The target was an antitoxin of the MbcA/ParS/Xre family, or possibly one domain of it. The binding site lay on its helices, where exposed hydrophobic side chains sat among several acidic ones. The binder was a nanobody of 116 residues, numbered here sequentially along the chain rather than by an antibody scheme.

Target sequence: MTDLEILSSDVIALGNQLRAASLRALEIITVTDGELAEKLLQTFGNADFAASWLVLSQPHFNGKNPLEVLSGGQRDEVVNVLRRIQYGICA

Starting nanobody: QVQLQESGGGLVQPGGSLRLSCAASGDVASIFRYGWYRQSPGKQRELVATIFKGGDAFHVYSVKGRFTISRENAKNAWYLQMNSLKPEDTGVYYCHARSRSGRDSWGQGTQVTVSS

Predicted complex (target, then binder):
């Protein structure tokens, strides 16, 4: 088994763990902040895309992911970015 | 007030299917989010799936791909289609409704048992 094949297997396993954690984050938001959860689902069209966005680094947040911004108490910053994503497509 | 009544629970073998139904009455126009929760013995009640009034749905990771929540607006009813059932799905399933003001309404629960 080549070094690249071993690394590829490791990356796949880590990706599955991240996907599970991202969906767990969206679950928590759905229970605690239904309006934000609905906005996330509307903006991205499905739960997997919304969950992925929550855990990926974003330029709008200086390289932080949106989950970091939410945990820091800056909910309105996340909502404002979601509005820009949604209406920027239409504009 | 919103009153909720579940139906469709029962005993089923692993790999089997069940369909849960929830009927709502009372102030149904106030409902913002519709859902199903479950509770296993000795554990806290946990979200299984939810659907917003606008039609967007979320399913927790452990049931994703196996369970599907749906809603029938004309009948004030929503459903949980449960396929490929596993013993860990055993528990009491509660239908749930939440208003925009944050008021929760719960059914009395229906038992789902998945056993050989």

All structures were modelled, and every verdict on binding was a prediction drawn from the modelled interface, not a measurement.

The starting nanobody met the site with CDR1, CDR2 and part of its framework. Its F32, F52 and F58 lay against the helices, while framework residues L47, V60 and Y61 covered target V31, E27, A20 and L23. Binder K64 also touched L23 and formed a salt bridge with target D48. Each candidate was built from, and compared with, the best design so far, called the reference.

## Candidate 1: G54N

The mutation G54N added a side chain to a CDR2 glycine that only grazed target E38. The predicted outcome for binding was a steep decline. The candidate could not be placed reliably on the target, so its contacts offered no explanation. Glycine permits backbone angles and tight spaces that other residues tolerate less well, and the loop may have needed that freedom.

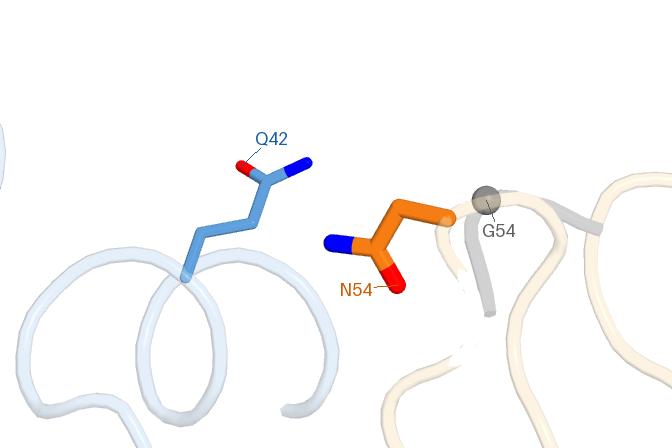
Binder mutation G54N near target Q42, with the old residue in gray, the new one in orange and the target in blue, as in all the close-ups. Each close-up shows one of several predicted models, with close polar atoms joined by dashes; only those that persist from model to model count as bonds in the text.

## Candidate 2: F58I

Binder F58, in CDR2, rested against target L26, E27 and A47, and F58I replaced its ring with a branched aliphatic group. Against the reference, the computed result was a heavy loss. No dependable binding pose emerged. Isoleucine is hydrophobic too, so the ring's reach and flat shape probably mattered.

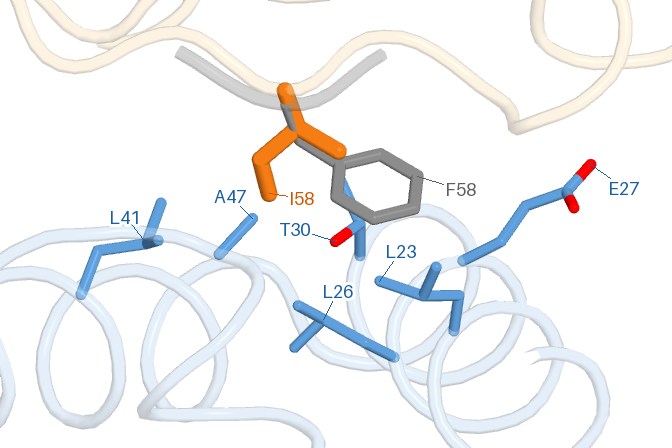
F58I among target L23, L26, E27, T30, L41 and A47.

## Candidate 3: A57I

A57I enlarged a CDR2 residue that made only marginal contact with target L41. The candidate was expected to roughly equal the reference in binding. I57 brushed L41 and A47, while binder F58 picked up target L23 and binder Y61 reached R19. Position 57 seemed too peripheral for extra bulk to count for much, and the mutation was not kept.

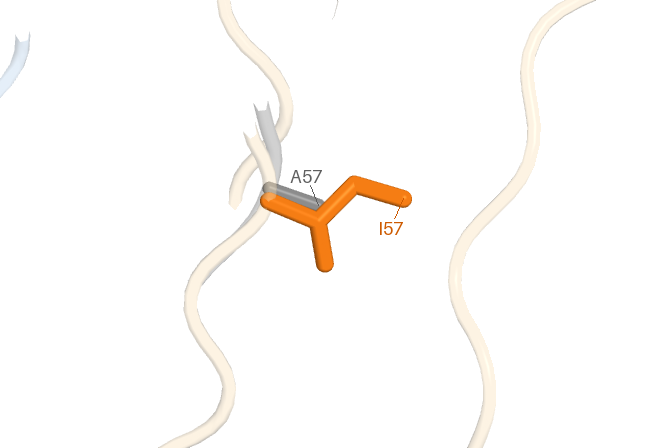
A57I, with no target residue close enough to be drawn.

## Candidate 4: D56S

Binder D56, in CDR2, lay against target L41 and held its negative charge close to that of E38. With D56S, predicted affinity increased greatly. Serine kept the L41 contact without the charge, and relief of that repulsion was the likely benefit. Elsewhere, binder F52 gained contact with target T30, and R100 in CDR3 formed a salt bridge with target E35. This candidate became the reference.

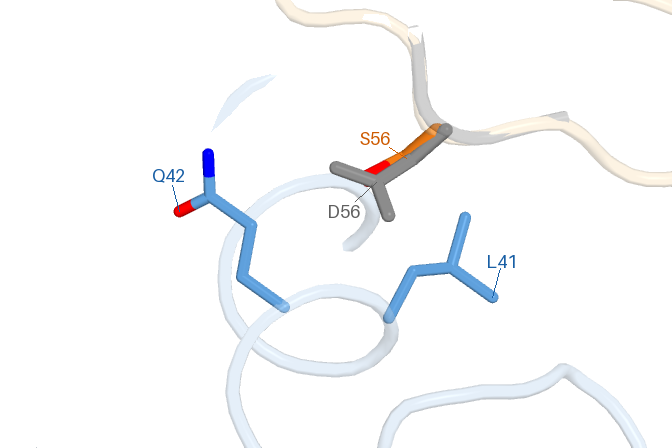
D56S beside target L41 and Q42.

## Candidate 5: A57I/G102K

Two mutations were made together, A57I/G102K. Binder A57 skimmed target L41, and G102 in CDR3 had no stable contact with the target. The predicted outcome for binding was an improvement. I57 lightly touched L41 and A47, and K102 just reached T32, too little to explain the gain.

A lysine might suit this acidic surface, but G102K was never tested alone, and A57I had been neutral only on a different background, so neither could take the credit. The new reference carried D56S/A57I/G102K.

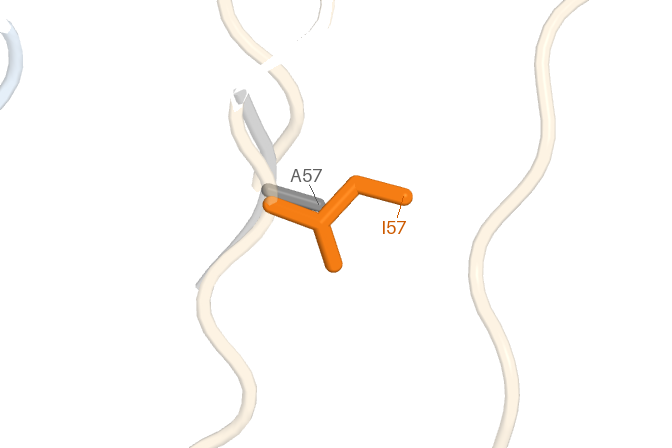
The A57I mutation of this pair, with no target residue near enough to be drawn.

## Candidate 6: S56D/I57V

S56D/I57V restored the acid at binder position 56, where serine contacted target L41, and trimmed I57, which brushed L41 and A47. Relative to the reference, the modelled result was a loss. V57 kept the light contacts, but D56 again sat near E38. Binder R33, L47 and T50 made new contacts with target T30 as F52 left it, and binder R98 lost a hydrogen bond to the V31 backbone. Renewed repulsion fitted candidate 4, though the valine may have contributed.

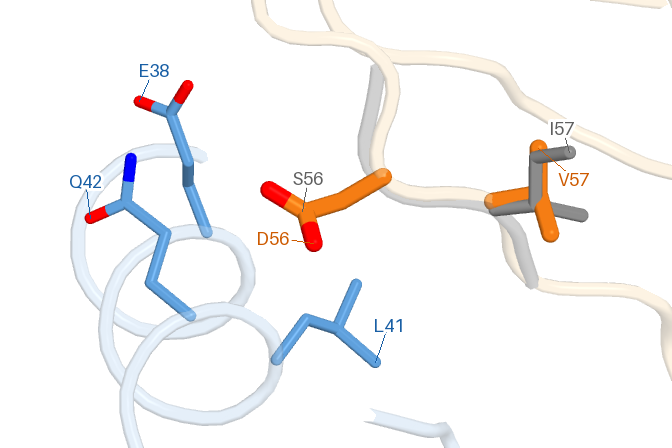
S56D/I57V with target E38, L41 and Q42.

## Candidate 7: R33K

Binder R33, in CDR1, leaned on target T30, and R33K exchanged one positive side chain for another. The candidate was expected to bind about as well as the reference. K33 hydrogen-bonded to the T30 backbone, and binder L47 and T50 took over from F52 in touching that residue. These rearrangements apparently balanced out, and the reference kept its arginine.

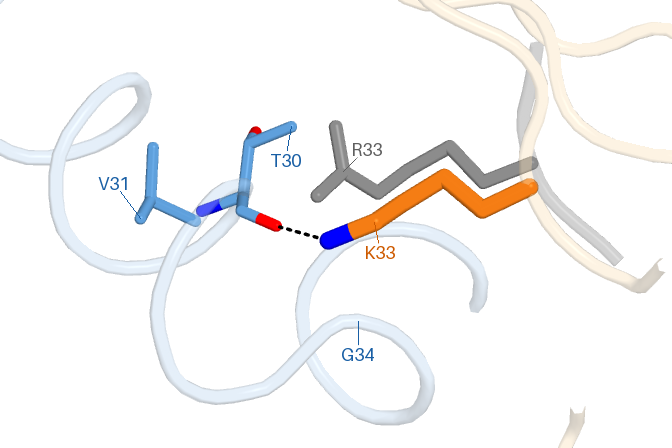
R33K beside target T30, V31 and G34.

## Candidate 8: F32G/F58I

F32G/F58I removed two aromatic rings from the binder. F32, in CDR1, had covered target G34, E35 and E38, while F58 had covered L23, L26, E27 and A47. Predicted affinity dropped sharply, and the modelling yielded no trustworthy complex. Since F58I alone had done the same to the starting design, this said little about F32G.

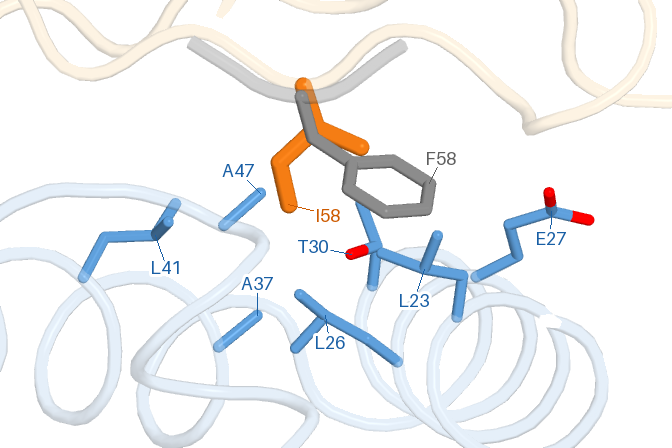
The F58I mutation of this pair, among target L23, L26, E27, T30, A37, L41 and A47.

## Candidate 9: F52Y

F52Y added a hydroxyl to the CDR2 ring that lay across target T30, G34, A37, E38 and L41. The computed outcome for binding was a severe decline, with no convincing pose. Small residues such as G34 and A37 leave a shallow hollow on a helix where a ring can settle. That fit may have left no room, or no hydrogen-bond partner, for a hydroxyl.

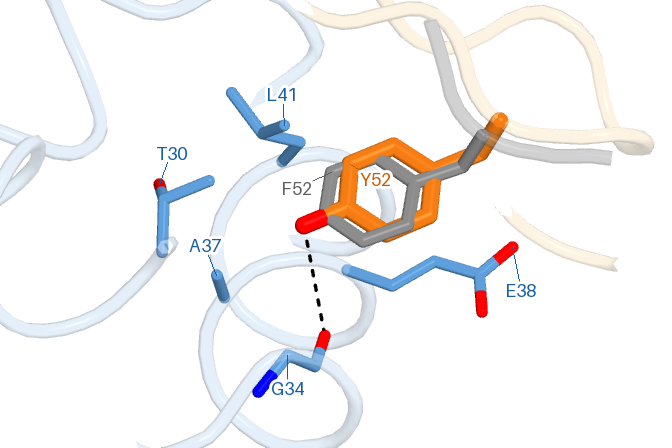
F52Y facing target T30, G34, A37, E38 and L41.

## Candidate 10: F32Y/S56D

In F32Y/S56D, the binder ring over target G34, E35 and E38 gained a hydroxyl, and the serine against L41 became an acid. Compared with the reference, this was a predicted loss. Y32 only skimmed its partners, while D56 touched L41 and Q42 and sat close to E38. Binder F52 also lost T30 and G34, and other contacts around T30 rearranged. Looser ring contact and charge repulsion were both plausible causes, and they could not be separated.

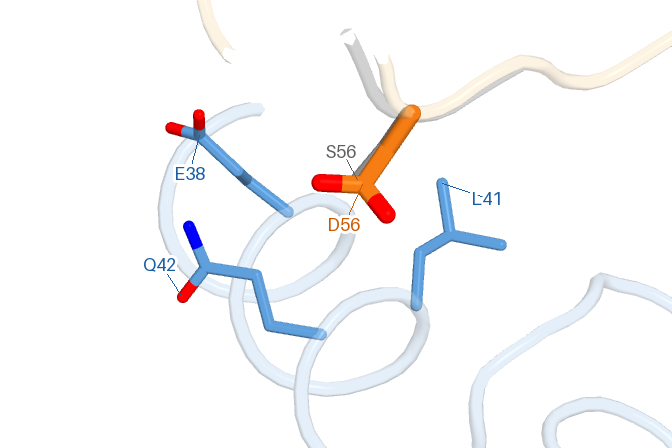
The S56D mutation of this pair, near target E38, L41 and Q42.

## Candidate 11: F58Q

F58Q put a polar amide in place of the binder ring that contacted target L23, L26, E27 and A47. The candidate was expected to fall far short of the reference in binding. Its position on the target was uncertain. Like isoleucine, glutamine lacks a broad aromatic face, and it was probably a poor cover for this largely hydrophobic patch.

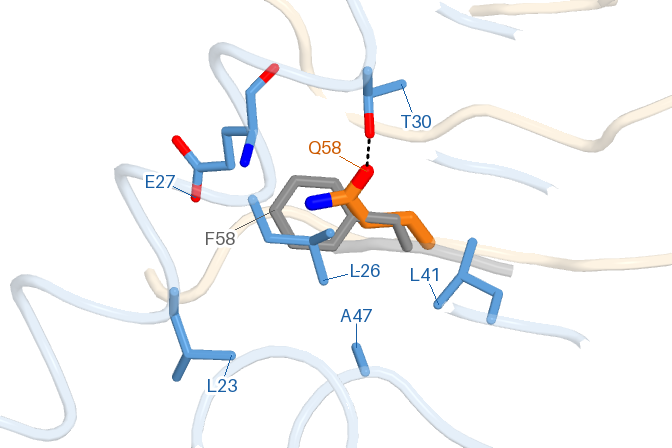
F58Q among target L23, L26, E27, T30, L41 and A47.

## Candidate 12: F52T

Binder F52 spanned the target from T30 to L41, and F52T substituted a short, polar side chain. Modelled affinity decreased markedly, and no reliable pose was found. Threonine presumably could not fill the space over G34 and A37. Taken with F52Y, this suggested that the position needed a close match in both size and nonpolar character.

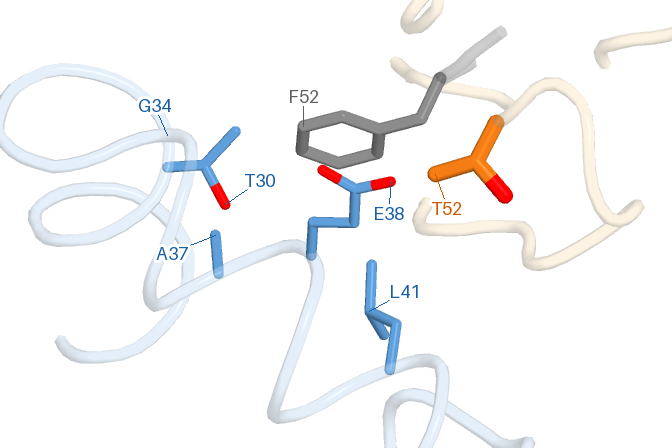
F52T facing target T30, G34, A37, E38 and L41.

## Candidate 13: S56L

S56L placed a larger, hydrophobic residue where the binder's serine met target L41. The predicted outcome for binding was a large decline. L56 touched both L41 and Q42, but binder F32 lost target E35 and R98 lost its hydrogen bond to V31. The added bulk may have nudged the nanobody out of place. Removing the acid was apparently not enough, and the residue also had to be small or polar.

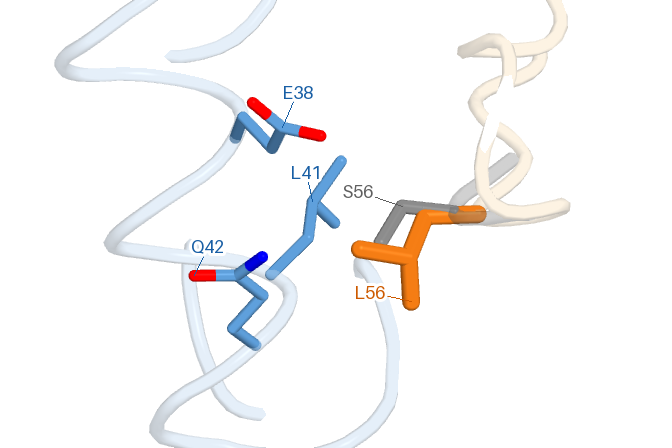
S56L near target E38, L41 and Q42.

## Candidate 14: R33N

R33N shortened and neutralized the binder side chain that rested on target T30. With the reference as the point of comparison, the predicted result was a wash. N33 made no lasting contact with the target, while binder L47 gained one with T30. As with R33K, the interface seemed to depend little on this arginine, and the reference stayed unchanged.

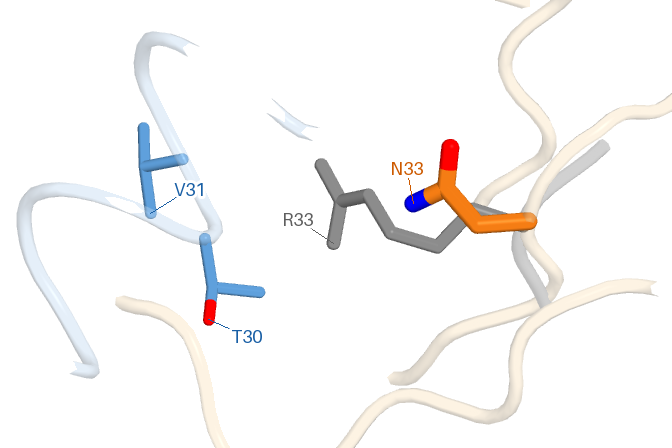
R33N near target T30 and V31.

## Candidate 15: F32L/F58L

F32L/F58L swapped leucine for the binder ring over target G34, E35 and E38, and for the ring over L23, L26, E27 and A47. The candidate was expected to bind far more weakly than the reference. L32 had no stable contact, and L58 touched L26, E27 and T30 but no longer L23 or A47.

Binder Y61 gained a backbone hydrogen bond to E27, but the R33 contact with T30, the K64 contact with L23 and the R98 bond to V31 disappeared. Leucine appeared to cover less of the site, although the cost could not be divided between the mutations.

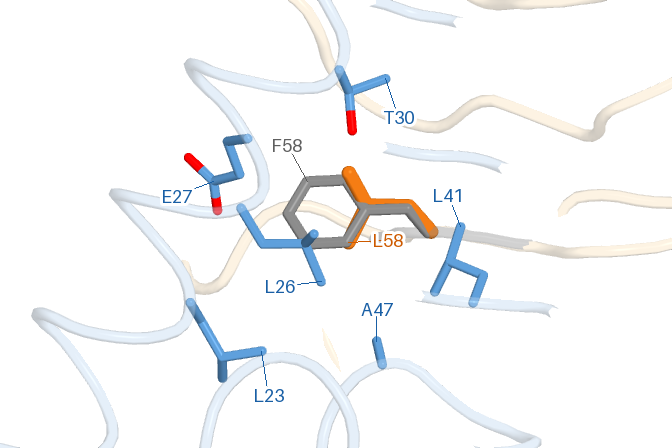
The F58L mutation of this pair, among target L23, L26, E27, T30, L41 and A47.

## Candidate 16: F52P

F52P put proline in place of the binder ring lying on target T30, G34, A37, E38 and L41. Predicted affinity fell steeply, and the candidate had no credible pose of its own. Proline lacks phenylalanine's reach and constrains the backbone, so it may have both emptied the hollow and distorted CDR2.

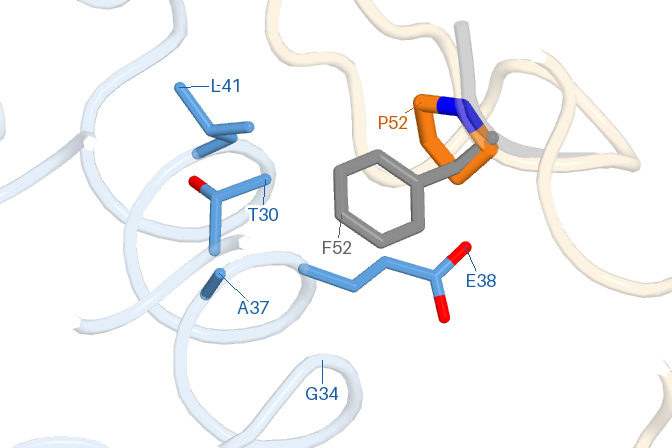
F52P laid onto the earlier design's pose, with target T30, G34, A37, E38 and L41.

## Candidate 17: F32P

The mutation F32P altered the CDR1 residue covering target G34, E35 and E38. The computed outcome for binding was a decline. P32 made no persistent contact, and binder F52 lost T30 and A37, although R33, L47 and T50 formed new contacts with T30. Losing the ring, perhaps along with a change in loop shape, was the likely cause. The cost was smaller than for any substitution at 52 or 58.

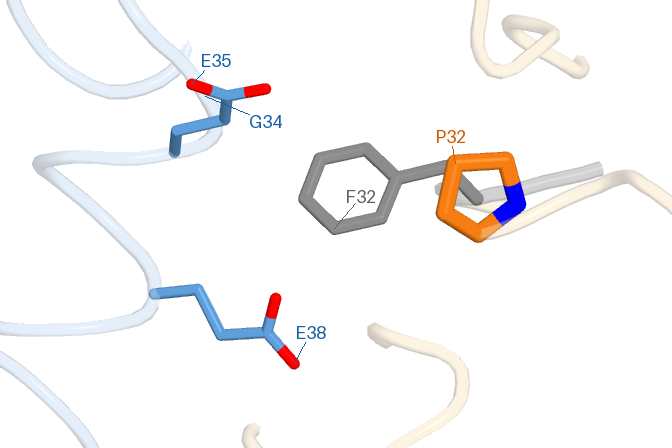
F32P near target G34, E35 and E38.

## Candidate 18: R98L

Binder R98, in CDR3, hydrogen-bonded to the backbone of target V31, and R98L made the position nonpolar. The predicted result against the reference was a loss. L98 had no steady partner on the target, and binder F52 left T30 as R33 bonded to its backbone. Leucine's side chain cannot donate a hydrogen bond, which probably explained the drop, though losing a positive charge near an acidic surface may also have mattered.

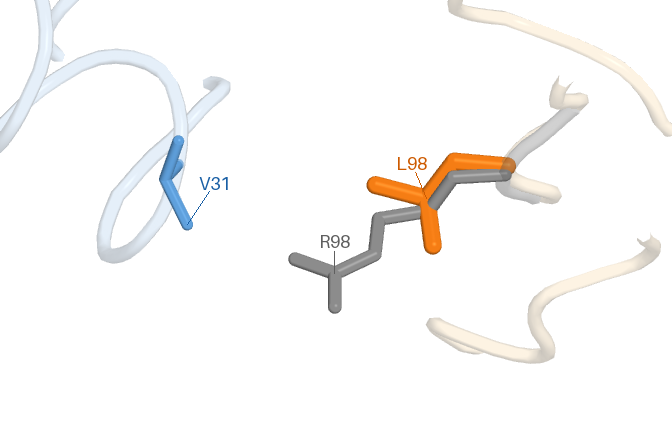
R98L near target V31.

## What the target wanted

The best design was candidate 5, carrying D56S/A57I/G102K. It had a confidently modelled interface and was predicted to bind far better than the starting nanobody.

Final nanobody: QVQLQESGGGLVQPGGSLRLSCAASGDVASIFRYGWYRQSPGKQRELVATIFKGGSIFHVYSVKGRFTISRENAKNAWYLQMNSLKPEDTGVYYCHARSRSKRDSWGQGTQVTVSS

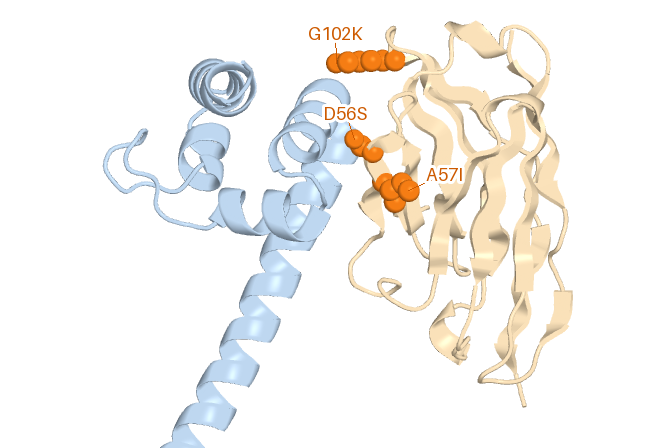
The whole final complex, with the target in pale blue, the binder in pale orange and the side chains that differ from the start as orange spheres.

The predictions favored an interface carried by phenylalanines. Binder F52 lay over target G34 and A37 and tolerated none of the replacements tried, even tyrosine. F58 covered the patch around L23, L26 and A47, where smaller side chains fared badly. F32, over G34, E35 and E38, also seemed best kept, though only proline was tested there alone.

Around those rings, the predictions favored a small, uncharged residue at binder position 56, glycine at 54 and an arginine at 98 to bond with the target backbone. R100 and K64 paired with target E35 and D48, but like the other framework contacts they were never varied. Positions 33 and 57 looked tolerant, and I57 and K102 were supported only as a pair. The changes to avoid were an acid near target E38, hydrophobic bulk at position 56 and any loss of the rings that fitted against the helices.